# A nanobody against a Piscirickettsiaceae ASCH domain protein

A binder at this site must cover exposed aromatic and nonpolar side chains while accommodating charges of both signs. The target, an ASCH domain-containing protein from Piscirickettsiaceae, presents a strand bearing tyrosine, methionine and proline, with an arginine-containing loop on one side and glutamates on the other.

Target sequence: MKALIIKQPWVDLILSGKKTWEMRSRPTNIRGRIGIIEQGTGLIVGEVKVSYSMPFEANELSSSFYYRNHRIKDIDVLKKYRHAWVFEDAKRYEKPIPYKHPQGAVVWVNIGEPACDSARIKGQQP

Starting nanobody: QVQLVESGGGSVQPGESLRLSCQASGRISSLLFVAWYRQAPGKQRELVARIFNDGNTFYGDSAWGRFTISRDNTRNTVYLQMTSLNVEDTAVYYCNGFEVNREPGGPDPEYWGRGTQVTVSS

In silico complex, binder last:
Amino acid sequence: MKALIIKQPWVDLILSGKKTWEMRSRPTNIRGRIGIIEQGTGLIVGEVKVSYSMPFEANELSSSFYYRNHRIKDIDVLKKYRHAWVFEDAKRYEKPIPYKHPQGAVVWVNIGEPACDSARIKGQQP
Amino acid sequence: QVQLVESGGGSVQPGESLRLSCQASGRISSLLFVAWYRQAPGKQRELVARIFNDGNTFYGDSAWGRFTISRDNTRNTVYLQMTSLNVEDTAVYYCNGFEVNREPGGPDPEYWGRGTQVTVSS
């Protein structure tokens, strides 16, 4: 399983389902479930499903209609990061999972498959 | 798998109207969105308008108030109705379609037509 490193407050917005679009400078071909690492904690704190990615124009993203998905107010950020990675089915872990941070990793971390049947997901059963 | 073919371009005088058509070889309703882009000589390609499969639309600054994007699923076609044309609207207009790819490592989700020339001259 791959995991994505994300800063607060975006972690909480993603794992609550309020932020469904993670804005990036490039599209992704990653699909399926990924872990969410809270930057600075050494922990995988939840997971999301990556469904697809799609391109936008910056002035398009600034509309209040799309703000509900990306939660970004800074237009200069939206001028640079115009690819939405679409997340679905966000789940926060009751017990965050420690991981070994690879040297130099800043965006993606490759981790082994967790024990899915024994995992506790906040507000849901496995 | 989807081919997009533009038509309806041509030469007009300022203030006149044109309707561009984008016809798809596959079902246009399977596309998440269809968009019109344009590129004038020496300029970067810019978004003119986009229509999503749910009917939601977006217009770029150059098109707002003058252009209308619409979709006819029975004719398998997306239209761009252009009114109050001016010289700055002279460009090649491209149809762009996006098909959601939910599979890992799947094909490029974007389709592009070859473009149709619009020329506005006094």

All structures and binding effects here come from computation, not measurement. Numbering is sequential along each chain, with no antibody scheme. Each step mutates the binder and is compared with the incumbent, the best design so far.

Initially, the binder's CDR3 lies against target R31, Y52, M54 and P55, while CDR1 also meets Y52. CDR2 and the framework face target E57, E60 and F65.

## CDR2 and the CDR3 loop

Step 1. F52L + N101G, compared with the starting design, is predicted to reduce affinity. In the binder, CDR2 residue F52 grazes target F56 and Y66, and CDR3 residue N101 makes a backbone hydrogen bond to target R31. The variant has no reliable placement. Leucine offers less flat surface and glycine may loosen the loop, but the two effects cannot be separated. Neither mutation is kept.

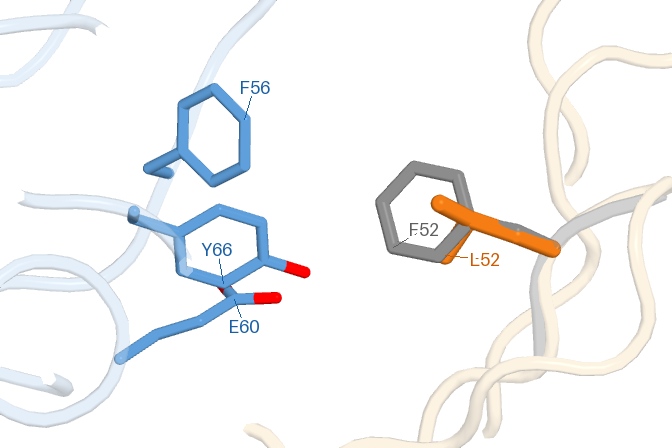
F52L near target F56, E60 and Y66, with the designs superimposed; in close-ups, old side chains are gray, new ones orange and target residues blue. The close-ups each come from a single predicted structure, whose polar contacts are dashed; the description keeps to bonds found in a majority of the models.

Step 2. The predicted effect of E99R + D108S on affinity is beneficial. Neither CDR3 acid has a stable target contact beforehand. Afterward, binder R99 still has none, and S108 only brushes target R31, Y52 and S53. Contact with target F65 passes from binder N56 to F58. These small shifts hardly explain the gain, which may reflect altered charge or loop shape. Both mutations enter the incumbent.

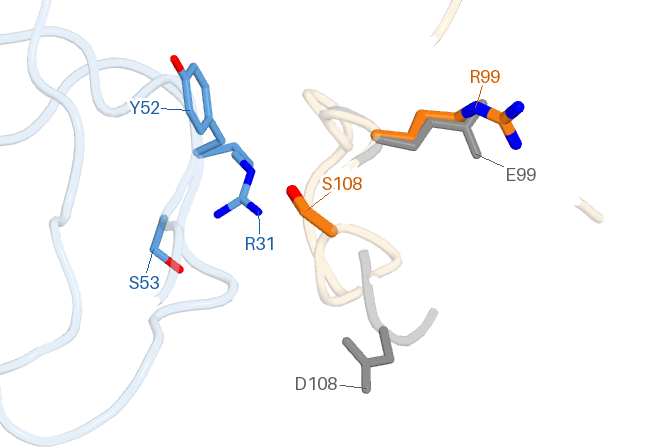
E99R + D108S near target R31, Y52 and S53, with the designs superimposed.

Step 3. For the binder carrying P104D + G106E, predicted association is disfavored relative to the incumbent. In CDR3, P104 rests against target R31, and G106 lightly meets target N29 and R31. Acids might seem suited to a neighboring arginine, yet the variant's position becomes uncertain. Replacing proline and glycine together may disturb this loop. The incumbent stays.

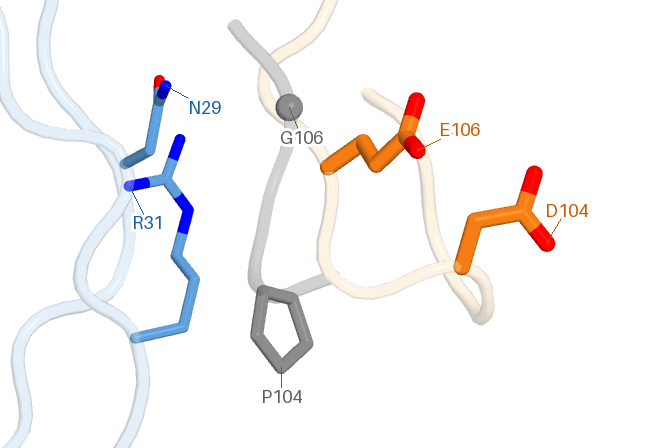
P104D + G106E near target N29 and R31, with the designs superimposed.

Step 4. Introducing R50T + G105L is predicted to impair binding severely. Binder R50, in CDR2, forms a salt bridge with target E60, hydrogen-bonds to Y66 and lies against F56. Binder G105, in CDR3, shares a backbone-to-backbone hydrogen bond with target N29. No dependable arrangement emerges for the variant. Threonine lacks arginine's reach and charge, and leucine may crowd the close backbone approach. Both are discarded.

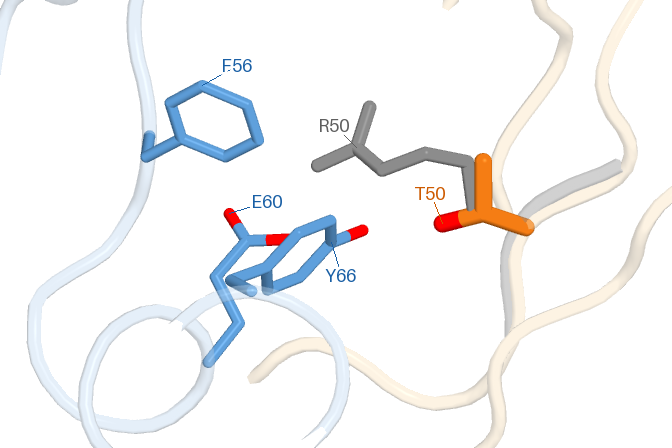
R50T near target F56, E60 and Y66, with the designs superimposed.

Step 5. With G106V + S108T, we expect steady binding. Binder V106 skims target N29 and R31 just as glycine does. T108 replaces serine's glancing contacts with a hydrogen bond to target R31, without a net advantage, perhaps because water competes well for exposed polar groups. The pair is not adopted.

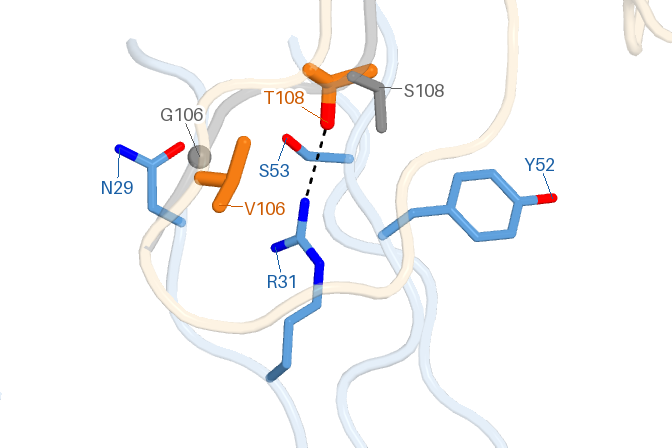
G106V + S108T near target N29, R31, Y52 and S53.

## The helical side of the site

Step 6. Under R50Y + G106P, predicted affinity goes down sharply. Tyrosine is long and can hydrogen-bond, but it cannot reproduce binder R50's salt bridge to target E60. Proline also restricts the backbone at binder position 106, near target N29 and R31. The variant cannot be placed with confidence, and the incumbent stands.

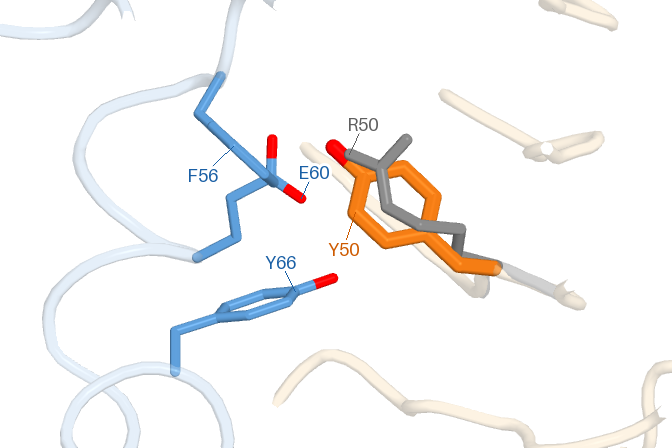
R50Y near target F56, E60 and Y66, with the designs superimposed.

Step 7. R50T + F58H is predicted to reduce affinity greatly against the incumbent. Besides losing R50, the binder gives up the CDR2 phenyl ring that covers target E60, S63, F65 and Y66 for a smaller, more polar one. The binding geometry is again unresolved, and the pair is dropped. Every R50 replacement shares this large loss, which suggests that the arginine matters, although each comes with a second mutation.

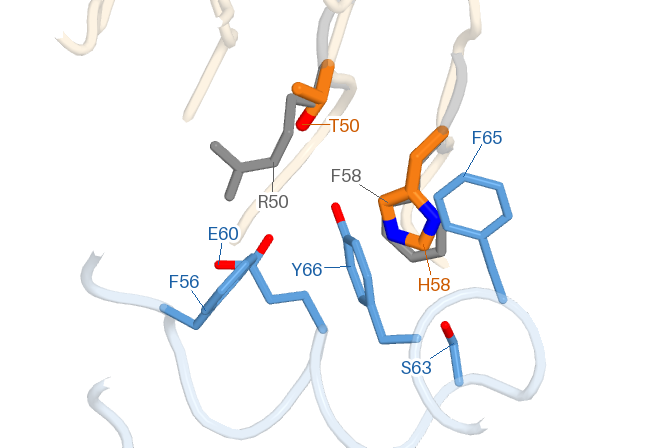
R50T + F58H near target F56, E60, S63, F65 and Y66, with the designs superimposed.

## The strand and its neighbors

Step 8. The computed effect of L32K + P107N on affinity is beneficial. In CDR1, L32 simply rests on target Y52, whereas K32 hydrogen-bonds to it and lies against target M54. Lysine plausibly suits this spot by combining a hydrocarbon stem with a polar tip. CDR3 position 107 only grazes target N29 either way.

Elsewhere, binder F33 gains contact with target P55, framework Y37 hydrogen-bonds to target E57, and binder F52 settles against target F56, while binder F58 leaves target F65. Both mutations carry forward.

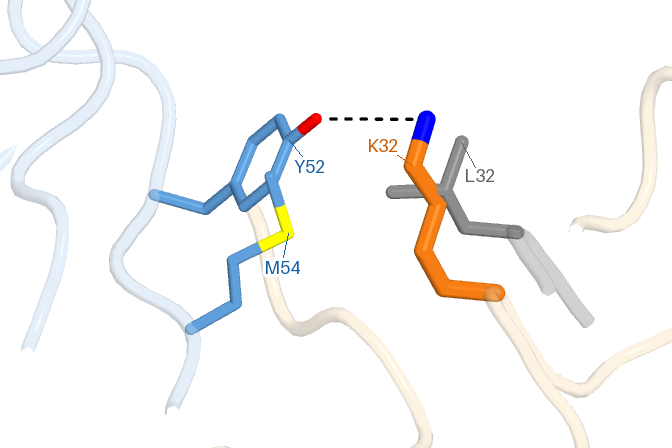
L32K near target Y52 and M54.

Step 9. For the binder carrying K32L + F58Y, modelled association is strongly disfavored relative to the incumbent. Leucine retains packing on target Y52 but loses the hydrogen bond and the M54 contact. Binder Y58 leaves target E60 and picks up F65, still touching S63 and Y66.

The gains at binder F33, Y37 and F52 from step 8 disappear. Instead, binder Y37 bonds to target E60, binder R45 pairs with target E57, and binder R50 meets target F56. This rearrangement is consistent with K32 helping to seat the binder, though F58Y may share responsibility. The incumbent keeps K32 and F58.

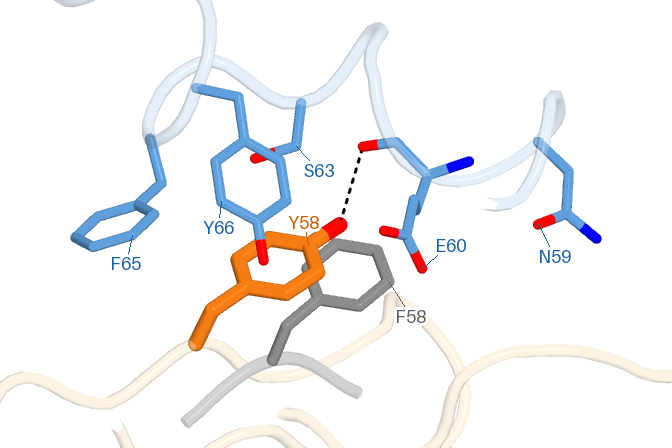
F58Y near target N59, E60, S63, F65 and Y66.

Step 10. Introducing R102Y + N107P is predicted to improve binding. Binder R102, in CDR3, lies on target Y52, hydrogen-bonds to S51 and forms a salt bridge with E88. Tyrosine keeps only the Y52 contact, and binder E110 also loses its packing against target P55. The restored P107 remains peripheral, near target N29. A contact inventory does not explain the gain, but aromatic packing or a stiffer loop might. Both mutations join the incumbent.

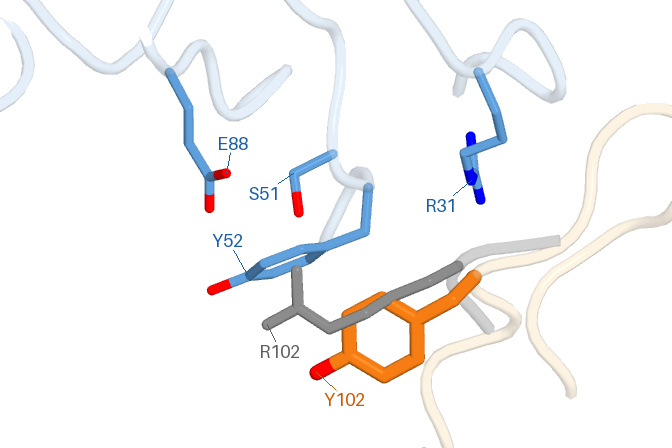
R102Y near target R31, S51, Y52 and E88.

## CDR3 along the arginine loop

Step 11. With P104D + E110T, the prediction is steady binding. Binder D104 maintains proline's contact with target R31 and adds a hydrogen bond to that residue's backbone. CDR3 position 110 has only marginal contact with target P55, before and after. Aspartate at 104 is thus tolerated here, so the loss in step 3 may depend on its partner mutation or the earlier background. The incumbent is unchanged.

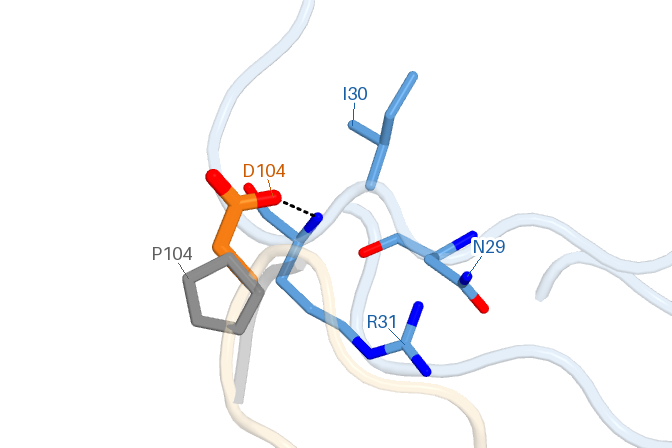
P104D near target N29, I30 and R31.

Step 12. Under Y102W + P104N, computed affinity holds steady. Binder W102 sits against target Y52 as tyrosine does. N104 contacts target R31 and bonds to its backbone, and binder S108 gains a hydrogen bond to R31 too. The larger ring and added bonds bring no net benefit, so neither mutation is retained.

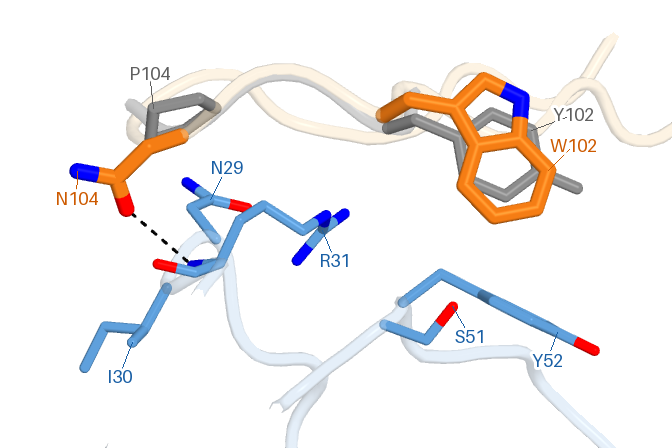
Y102W + P104N near target N29, I30, R31, S51 and Y52.

Step 13. N101S + G106E is predicted to preserve the incumbent's affinity. Binder S101 keeps the backbone hydrogen bond to target R31, which suggests that asparagine itself is not required. E106, like glycine, stays on the fringe of target N29 and R31 and forms no salt bridge. The incumbent remains.

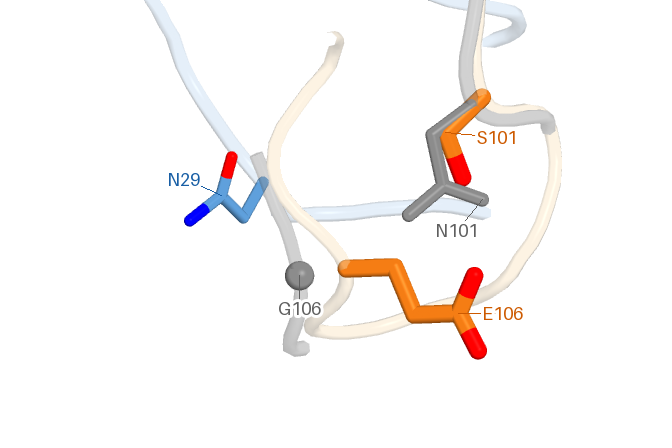
N101S + G106E near target N29.

## The aromatic contacts

Step 14. The predicted effect of F52H + N56L on affinity is strongly detrimental. Binder F52 lies against target F56, whereas histidine loses that contact and merely grazes target M54. Also in CDR2, binder N56 brushes target F65, but leucine finds no lasting partner. Loss of the phenyl ring is the likelier cause, in keeping with step 1, though neither step isolates it. The pair is set aside.

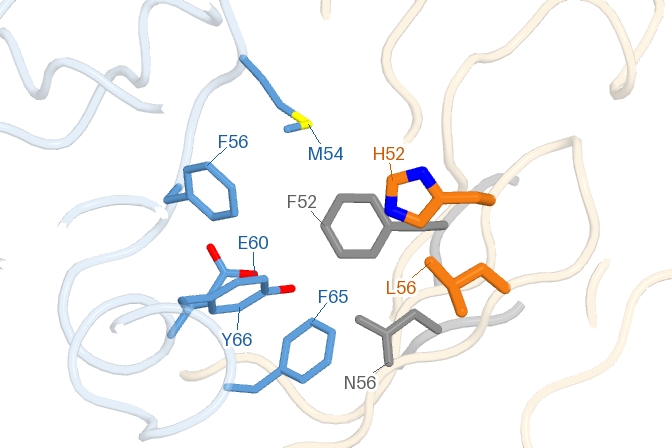
F52H + N56L near target M54, F56, E60, F65 and Y66.

Step 15. For the binder carrying Y102E + S108L, predicted association is heavily disfavored relative to the incumbent. Binder E102 leaves target Y52 and only skirts R31 and S51, while L108 loses serine's light contacts with target R31 and S53. Binder F98 gains contact with target Y52, but binder Y37 loses its packing on target E57, and G105 loses its backbone bond to target N29. Glutamate probably covers the tyrosine poorly and may be repelled by target E88, though L108 could contribute. Neither mutation is kept.

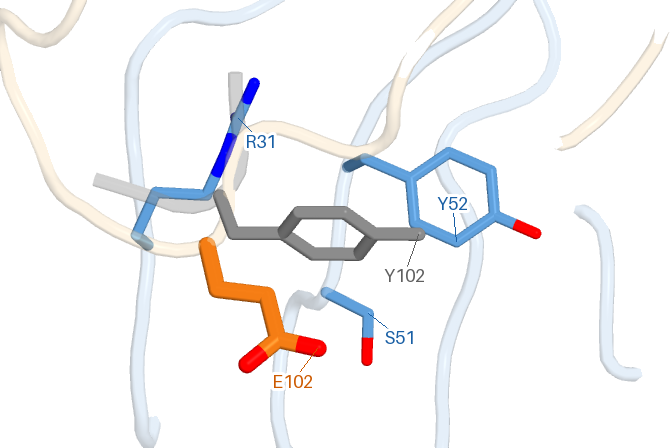
Y102E near target R31, S51 and Y52.

## What the site asks of a binder

The best design is the incumbent from step 10, carrying L32K + E99R + R102Y + D108S. Its modelled interface is confident, and it is predicted to bind far better than the start.

Final nanobody: QVQLVESGGGSVQPGESLRLSCQASGRISSLKFVAWYRQAPGKQRELVARIFNDGNTFYGDSAWGRFTISRDNTRNTVYLQMTSLNVEDTAVYYCNGFRVNYEPGGPSPEYWGRGTQVTVSS

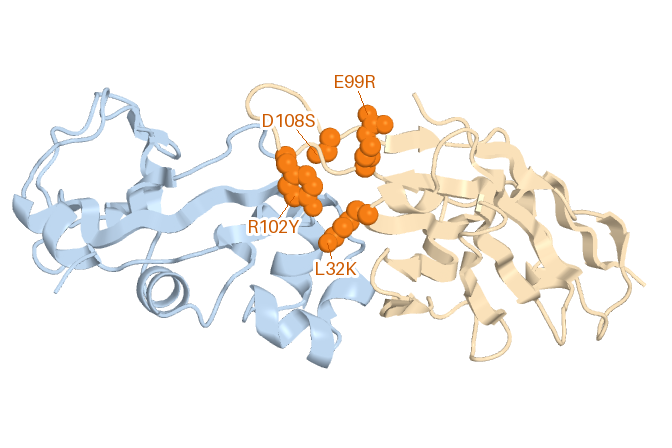
The whole final complex, with the target pale blue, the binder pale orange and side chains that differ from the start as orange spheres.

The predictions favor broad coverage of the target strand. Binder K32 supplies packing and a hydrogen bond at target Y52 and reaches M54. An aromatic residue at binder 102, tyrosine or tryptophan, joins V100 against target Y52, while binder F33 and F98 cover target P55.

On the acidic side, they favor binder R50 paired with target E60, binder Y37 and L47 at target E57, and phenylalanines at binder 52 and 58, against target F56 and N59/E60 respectively. Along the target's N29 and R31 loop, they favor keeping the backbone bonds of binder 101 and G105. Binder positions 104 and 106 accept some variety, but extra hydrogen bonds to target R31 offer no predicted gain.

Because mutations come in pairs, individual preferences remain inferences. With that limit, the predictions favor keeping R99 with a small neutral residue at 108, and avoiding replacement of binder R50, K32, F52 or F58, glutamate at 102, and bulk at 105.